# Nanobody swaps against a molybdopterin synthase sulfur carrier subunit

The target is the molybdopterin synthase sulfur carrier subunit from Rhodanobacteraceae.

Target sequence: MIHVHLRYFASFAEATGRDAETLMIDHQDGAALFATLSARFQFRMPMARVRLAVNDHFVDWTHRLQDGDHVVFIPPVSGG

Starting nanobody, numbered sequentially along the chain: QVQLVESGGGVVQTGDSLMLSCTVSGHTSSIKVLGWFRQTPRKQREFVAAIASDSDSTIYGNSVKGRFTVSRDNAKNMVYLRMNSLKPEDTAVYFCAVARSGFVGVPDVDEYDYWGQGTQVTVSS

Every structure and binding effect described here comes from a computer model, and none is measured.

## Val33→Met/Asp54→Ala

The starting nanobody is our first template. Its Val33, in CDR1, rests against target Met1 and Met24, while Asp54, in CDR2, touches Met1 and hydrogen-bonds to its backbone. Swapping both is predicted to weaken binding greatly, and the model cannot place the mutant reliably. Methionine may crowd the site and alanine cannot make the side-chain hydrogen bond, but the two effects cannot be separated.

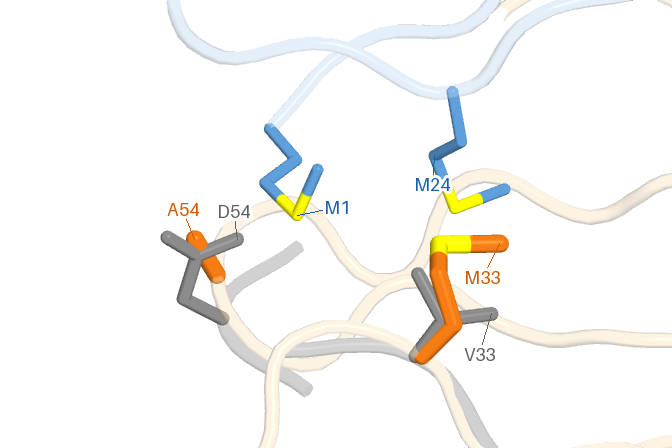
Val33→Met/Asp54→Ala overlaid on the template's pose near Met1 and Met24, with old side chains gray, new ones orange and target residues blue. Throughout, dashed lines are the polar contacts of just the one model drawn; the discussion ignores those that don't recur across predictions.

## Ser101→Gly

Ser101, in CDR3, only grazes target Met1. With glycine here, computed binding goes down sharply and no dependable complex emerges. So slight a contact does not explain the loss; perhaps glycine loosens the loop just ahead of the residues that grip the target.

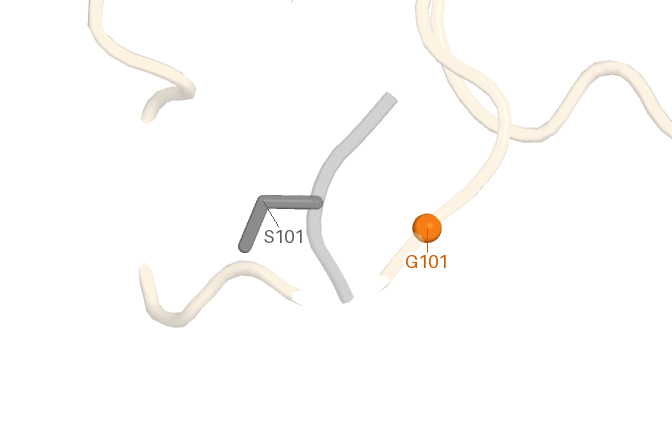
Ser101→Gly, with no target residue near enough to draw.

## Val33→Ile

This swap adds one carbon to the valine lying against target Met1 and Met24. The predicted effect is negative. Isoleucine keeps both partners, but binder Ala52 now meets Met24 and binder Ser57 loses target Ile2. The extra bulk probably nudges the neighbouring CDR2 out of its fit.

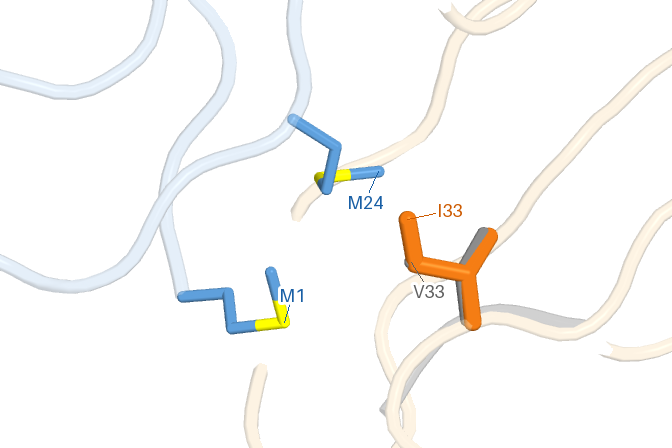
Val33→Ile beside target Met1 and Met24.

## Ala52→Phe/Ser55→Asn

In CDR2, Ala52 sits at the fringe of target Met1 and Met24, and Ser55 hydrogen-bonds to the Met1 backbone. The mutant is expected to be a much weaker binder, with no trustworthy docking. The ring may not fit, or asparagine may spoil the hydrogen bond; either could be responsible.

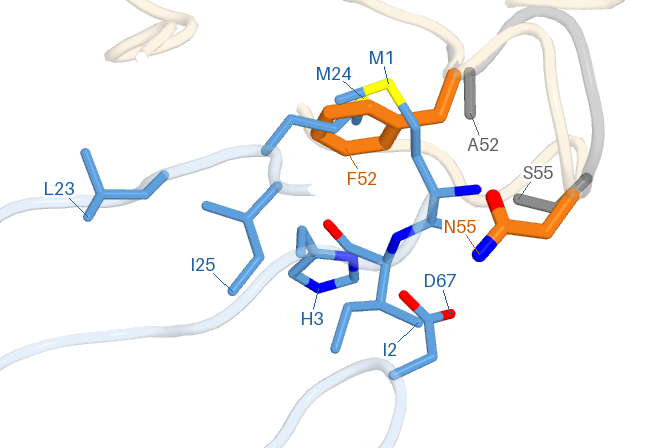
Ala52→Phe/Ser55→Asn overlaid on the template's pose, with target residues including Met1, His3 and Met24.

## Lys32→Tyr

Lys32, in CDR1, lies along target Met1 and forms a salt bridge with Asp26. Tyrosine is predicted to weaken binding severely, leaving the complex's geometry uncertain. A likely reason is that a stiff, neutral ring cannot replace a flexible chain ending in a positive charge.

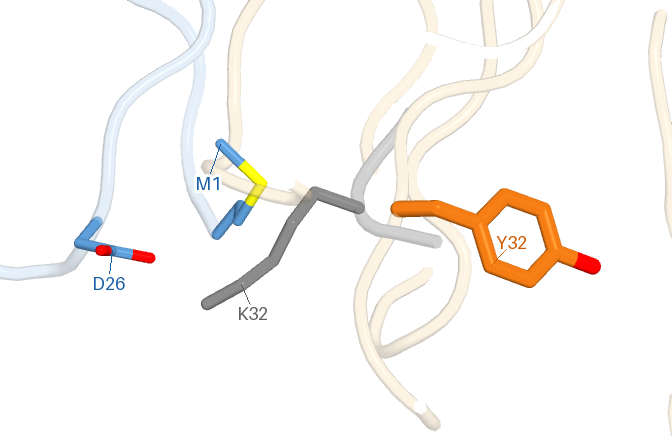
Lys32→Tyr overlaid on the template's pose near target Met1 and Asp26.

## Ala52→Ile/Phe103→Ile

Ala52 has only its glancing contacts, but Phe103, in CDR3, nestles among target strand residues Leu23 and Ile25 and helix residues Thr36, Leu37 and Arg40. Computed binding falls steeply, and the model settles on no convincing arrangement. Isoleucine may underfill the space between strand and helix, though crowding at position 52 could matter too.

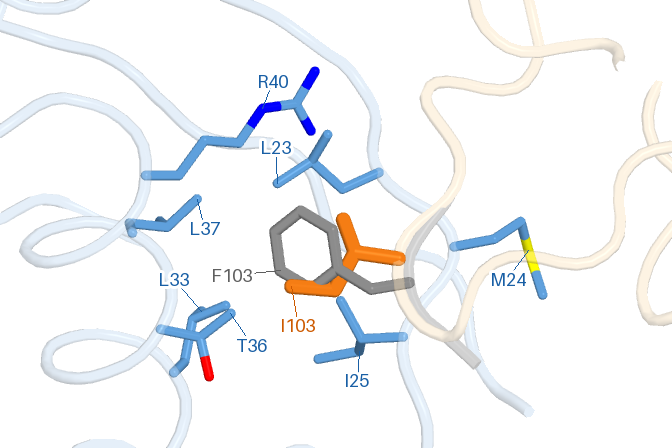
Phe103→Ile among target Leu23, Ile25, Thr36, Leu37 and Arg40.

## Ile31→Val/Glu111→Asp

Both swaps shorten a side chain. Ile31, in CDR1, has no lasting contact with the target, while Glu111, in CDR3, pairs with target Arg40. The predicted effect is positive, and this mutant becomes the template. Val31 stays clear of the target and Asp111 keeps the salt bridge, so the contacts leave the gain unexplained and neither swap can claim it alone.

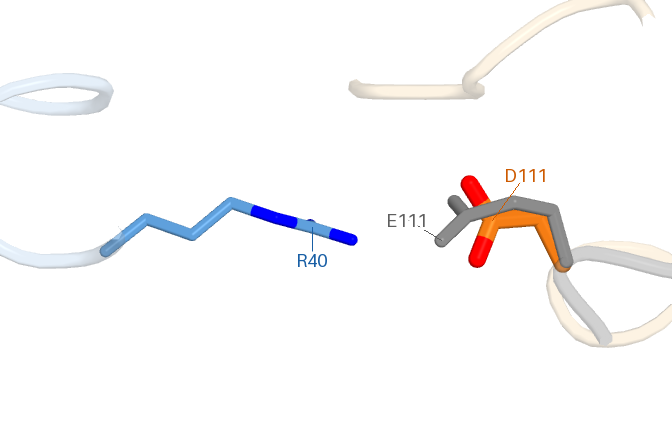
Glu111→Asp beside target Arg40.

## Gly105→Arg

Gly105, in CDR3, just brushes target Thr22 and Leu23. With arginine, computed binding goes up, and the swap joins the template. The new side chain lies against target Arg18, Leu23 and Phe41, hydrogen-bonds to the Thr16 backbone and forms a salt bridge with Glu21. Binder Asp108 also loses an unfavourable approach to Glu21. Arginine's long stem and broad polar tip seem to suit this mixed surface well enough to offset the like charge of Arg18.

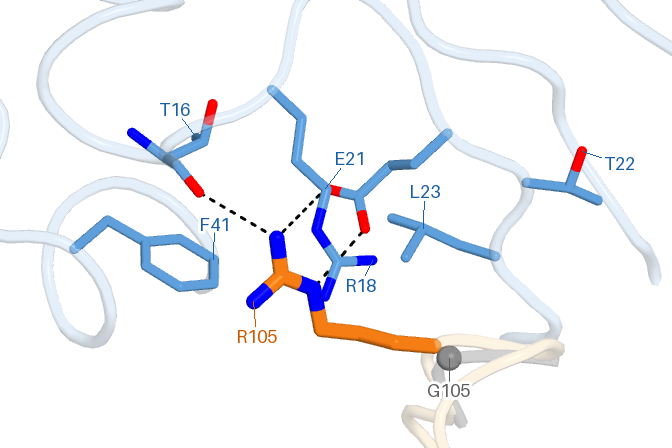
Gly105→Arg among target Thr16, Arg18, Glu21, Leu23 and Phe41.

## Ser55→Leu/Phe103→Glu

Ser55 supplies a hydrogen bond to the target's Met1 backbone, and Phe103 fills the space by Leu23, Thr36, Leu37 and Arg40. This mutant is expected to be a far weaker binder. Leu55 makes no stable contact. Glu103 touches Ile25 and Thr36 and pairs with Arg40 but gives up both leucines, while binder Arg105 comes against Glu21 and the like-charged Arg40. The new salt bridge apparently cannot repay the combined loss of ring and hydrogen bond.

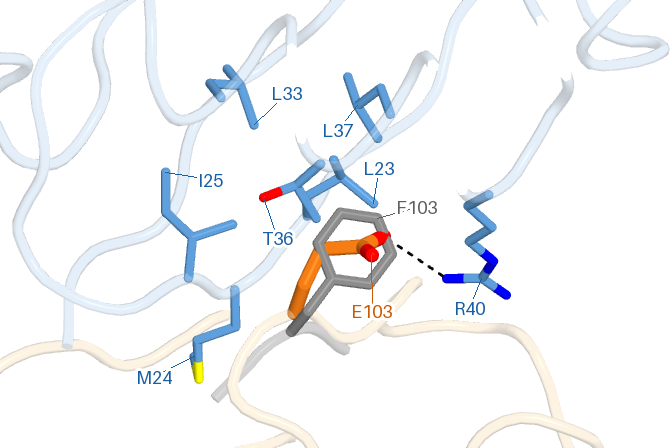
Phe103→Glu among target Leu23, Ile25, Thr36, Leu37 and Arg40.

## Asp54→Asn

Asp54 touches target Met1 and hydrogen-bonds to its backbone. Replacing the acid with an amide leaves computed binding essentially unchanged, and the template keeps aspartate. Asn54 loses the packing but retains the hydrogen bond, which suggests that a polar group matters here more than a charge.

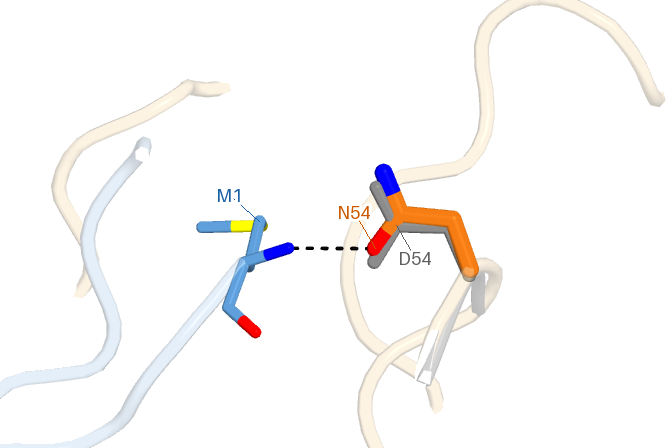
Asp54→Asn beside target Met1.

## Arg105→Lys

Arg105 reaches target Thr16, Arg18, Glu21, Leu23 and Phe41. Lysine carries the same charge, yet is predicted to weaken binding. It keeps only Leu23, and binder Asp108 loses a salt bridge it makes with Arg18 in the template. Arginine's flat guanidinium group, with its spread of hydrogen-bond donors, probably does what a simple amine cannot.

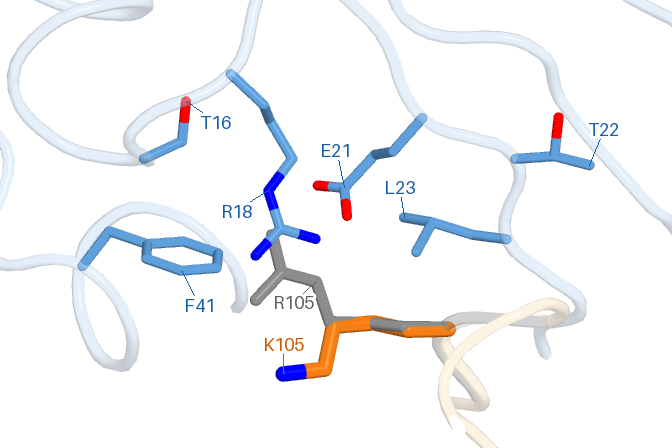
Arg105→Lys near target Thr16, Arg18, Glu21, Leu23 and Phe41.

## Arg105→Asp

Here the charge is reversed on the residue that pairs with target Glu21 and sits against Arg18. Computed binding goes down. Asp105 touches Leu23 and forms a salt bridge with Arg18, but binder Asp108 loses its own, and the new acid lies near Glu21. It also misses Thr16 and Phe41, so reach and shape again seem to count for more than charge alone.

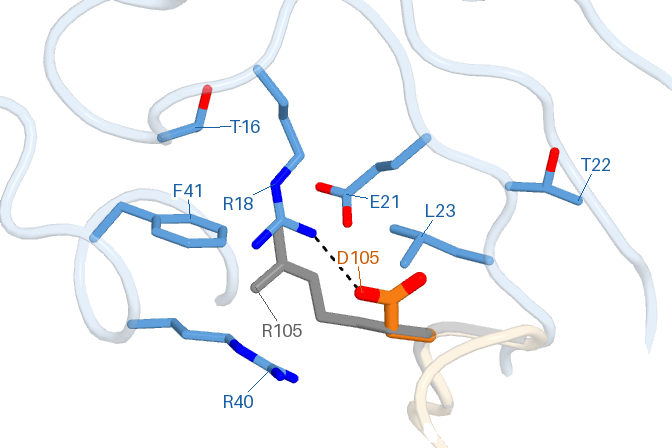
Arg105→Asp near target Thr16, Arg18, Glu21, Leu23 and Phe41.

## Val104→Glu

Val104, in CDR3, hydrogen-bonds backbone to backbone with Met24 in a target strand. The predicted effect of glutamate is strongly negative, and the mutant finds no reliable position. Glutamate has the same backbone atoms, so the contact alone does not explain this. Valine's preference for an extended conformation may help hold the pairing.

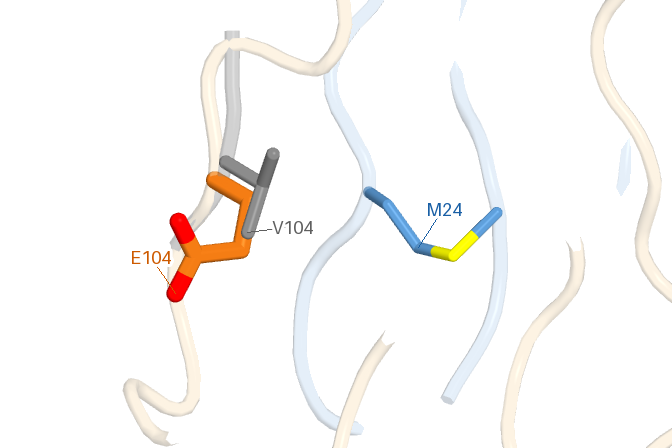
Val104→Glu beside target Met24.

## Lys32→Val/Ser55→Tyr

Both original residues contact target Met1, Ser55 through a hydrogen bond, and Lys32 also pairs with Asp26. The double swap is predicted to weaken binding drastically, with no credible complex to inspect. Valine cannot form the salt bridge and tyrosine is much larger than serine, but their shares of the loss are unknown.

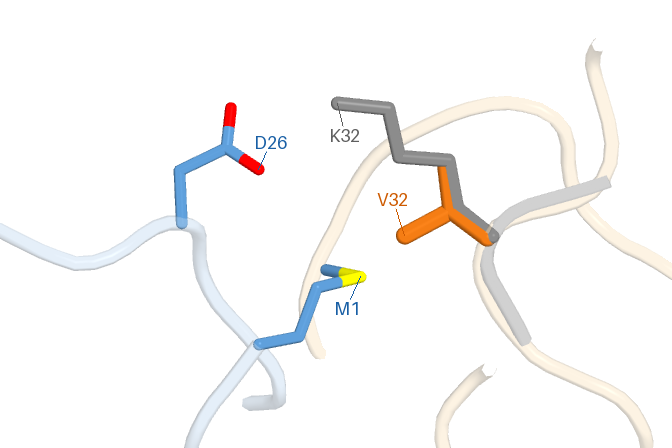
Lys32→Val overlaid on the template's pose near target Met1 and Asp26.

## Ser101→Arg

The serine that skims target Met1 now becomes long and positive. The mutant is expected to be a weaker binder. Both Arg101 and binder Arg105 end up near target Arg40, so repulsion may contribute. Since glycine also loses ground, serine may have a role in shaping the loop as well.

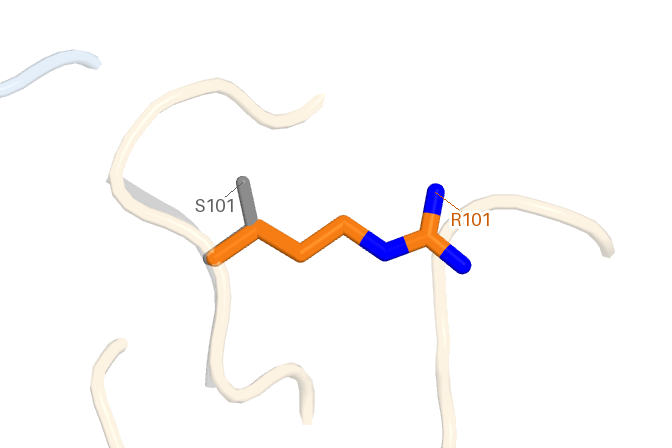
Ser101→Arg, with no target residue within drawing range.

## Ser101→Phe/Arg105→Pro

Ser101 hardly meets the target, whereas Arg105 spans the patch around Glu21 and Phe41. Computed binding drops heavily, and the docking becomes unreliable. Proline removes the arginine's reach and may distort the backbone between binder Val104 and Val106, which both pair with the target strand. Phe101 could add to the damage.

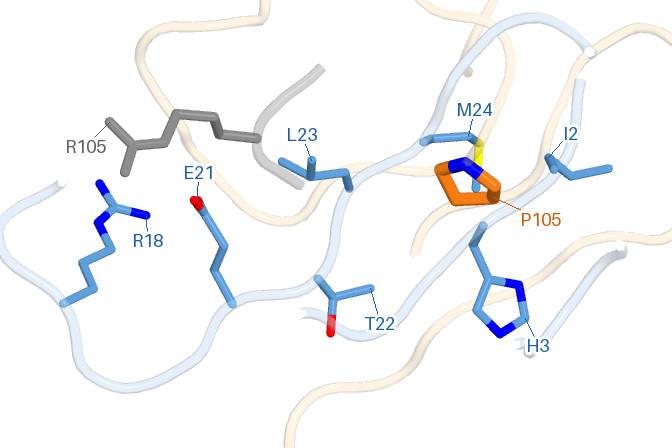
Ser101→Phe/Arg105→Pro overlaid on the template's pose, showing position 105 near target Arg18, Glu21, Thr22 and Leu23.

## Pro107→Asp

Pro107, in CDR3, makes only faint contact with target Thr22. Aspartate is predicted to strengthen binding and is carried into the template. Asp107 forms a salt bridge with Arg18, despite lying near Glu21. Binder Asp108 gives up Arg18 and pairs with Arg40, while Arg105 now also rests against Glu21 and Arg40. The added acid plausibly balances the positive charges gathered around Arg105.

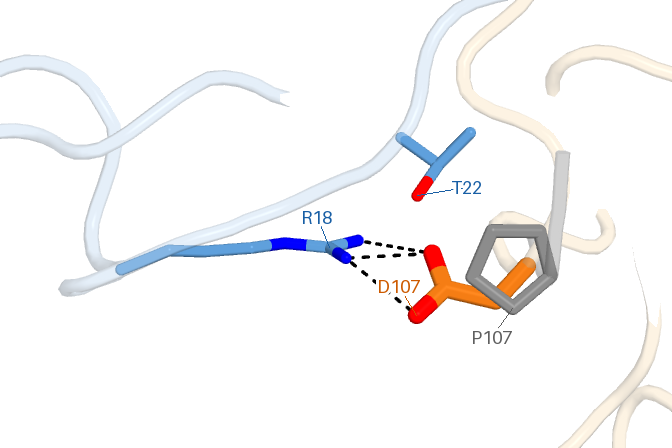
Pro107→Asp near target Arg18 and Thr22.

## Thr58→Ser/Gly102→Lys

Thr58, in CDR2, lightly touches target His3, and Gly102, in CDR3, makes a main-chain hydrogen bond with Asp26. The predicted effect is neutral, so neither swap is kept. Ser58 remains peripheral. Lys102 preserves the hydrogen bond and adds packing and a salt bridge with Asp26, but binder Lys32 loses its bridge. One lysine seems simply to replace the other.

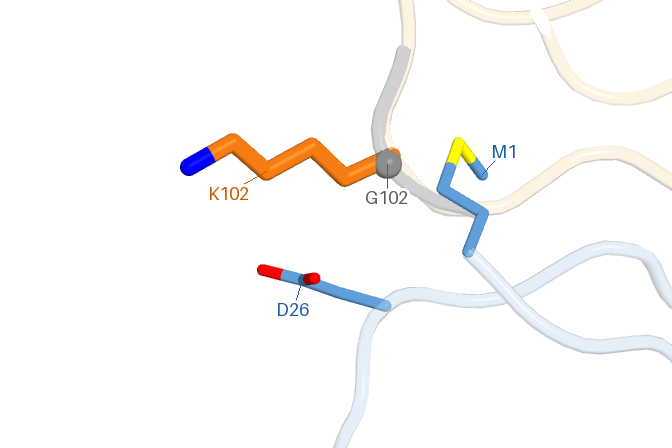
Gly102→Lys near target Met1 and Asp26.

## Lys32→Arg

Lys32 lies against target Met1 and pairs with Asp26. With arginine, computed binding holds about level, and lysine stays. Arg32 reproduces both contacts. Set beside the tyrosine mutant, this suggests that either long, positive side chain will serve.

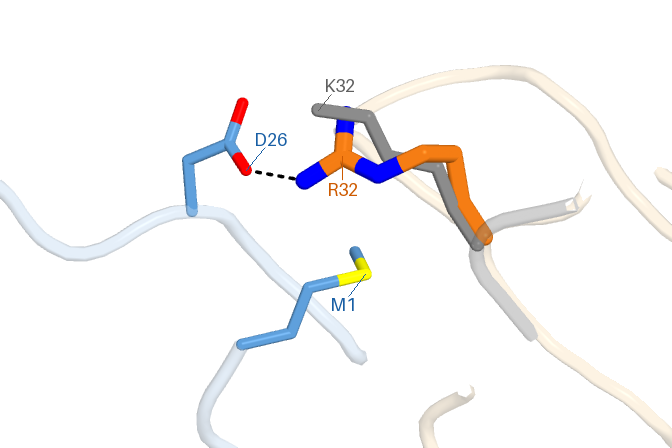
Lys32→Arg near target Met1 and Asp26.

## Ile31→Val/Gly105→Arg/Pro107→Asp/Glu111→Asp

The best design carries these swaps together. It is expected to be a much stronger binder than the starting nanobody, and its interface is modelled with confidence.

Final sequence: QVQLVESGGGVVQTGDSLMLSCTVSGHTSSVKVLGWFRQTPRKQREFVAAIASDSDSTIYGNSVKGRFTVSRDNAKNMVYLRMNSLKPEDTAVYFCAVARSGFVRVDDVDDYDYWGQGTQVTVSS

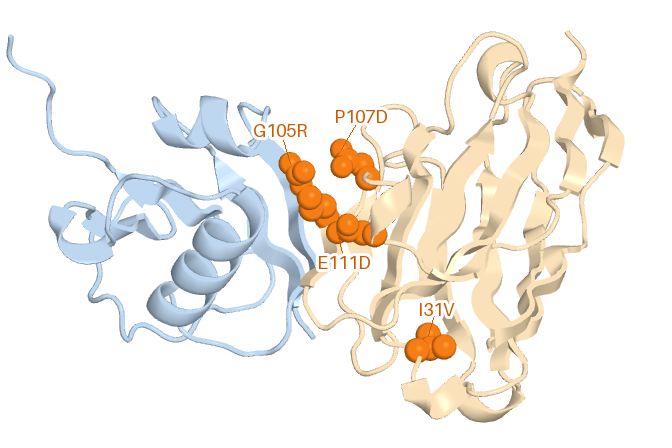
The final complex, with the target pale blue, the binder pale orange and side chains that differ from the start as orange spheres.

The predictions favor a CDR3 that runs along the target's strand, with the backbones of binder Gly102, Val104 and Val106 bonded to target Asp26, Met24 and Thr22. They favor keeping valine at 104, serine just upstream at 101, and Phe103 between strand and helix, although that ring is only ever swapped alongside another residue.

Around target Met1, the predicted preference is for a close fit: valine at binder position 33, lysine or arginine at 32 to meet Asp26, and aspartate or asparagine at 54. Every mutant that enlarges Ala52 or Ser55 does much worse, though always with a second swap. Binder Ser57 and Ile59, never varied, extend the interface along target His3.

The clearest computed gains lie on the target's charged patch. Arginine at binder position 105 reaches Thr16, Glu21 and Phe41 as neither lysine nor aspartate does, while aspartates at 107, 108 and 111 meet Arg18 and Arg40. The predictions argue against extra bulk near Met1, acids at 103 or 104, and a positive charge at 101, and they give no reward for a salt bridge that merely displaces another.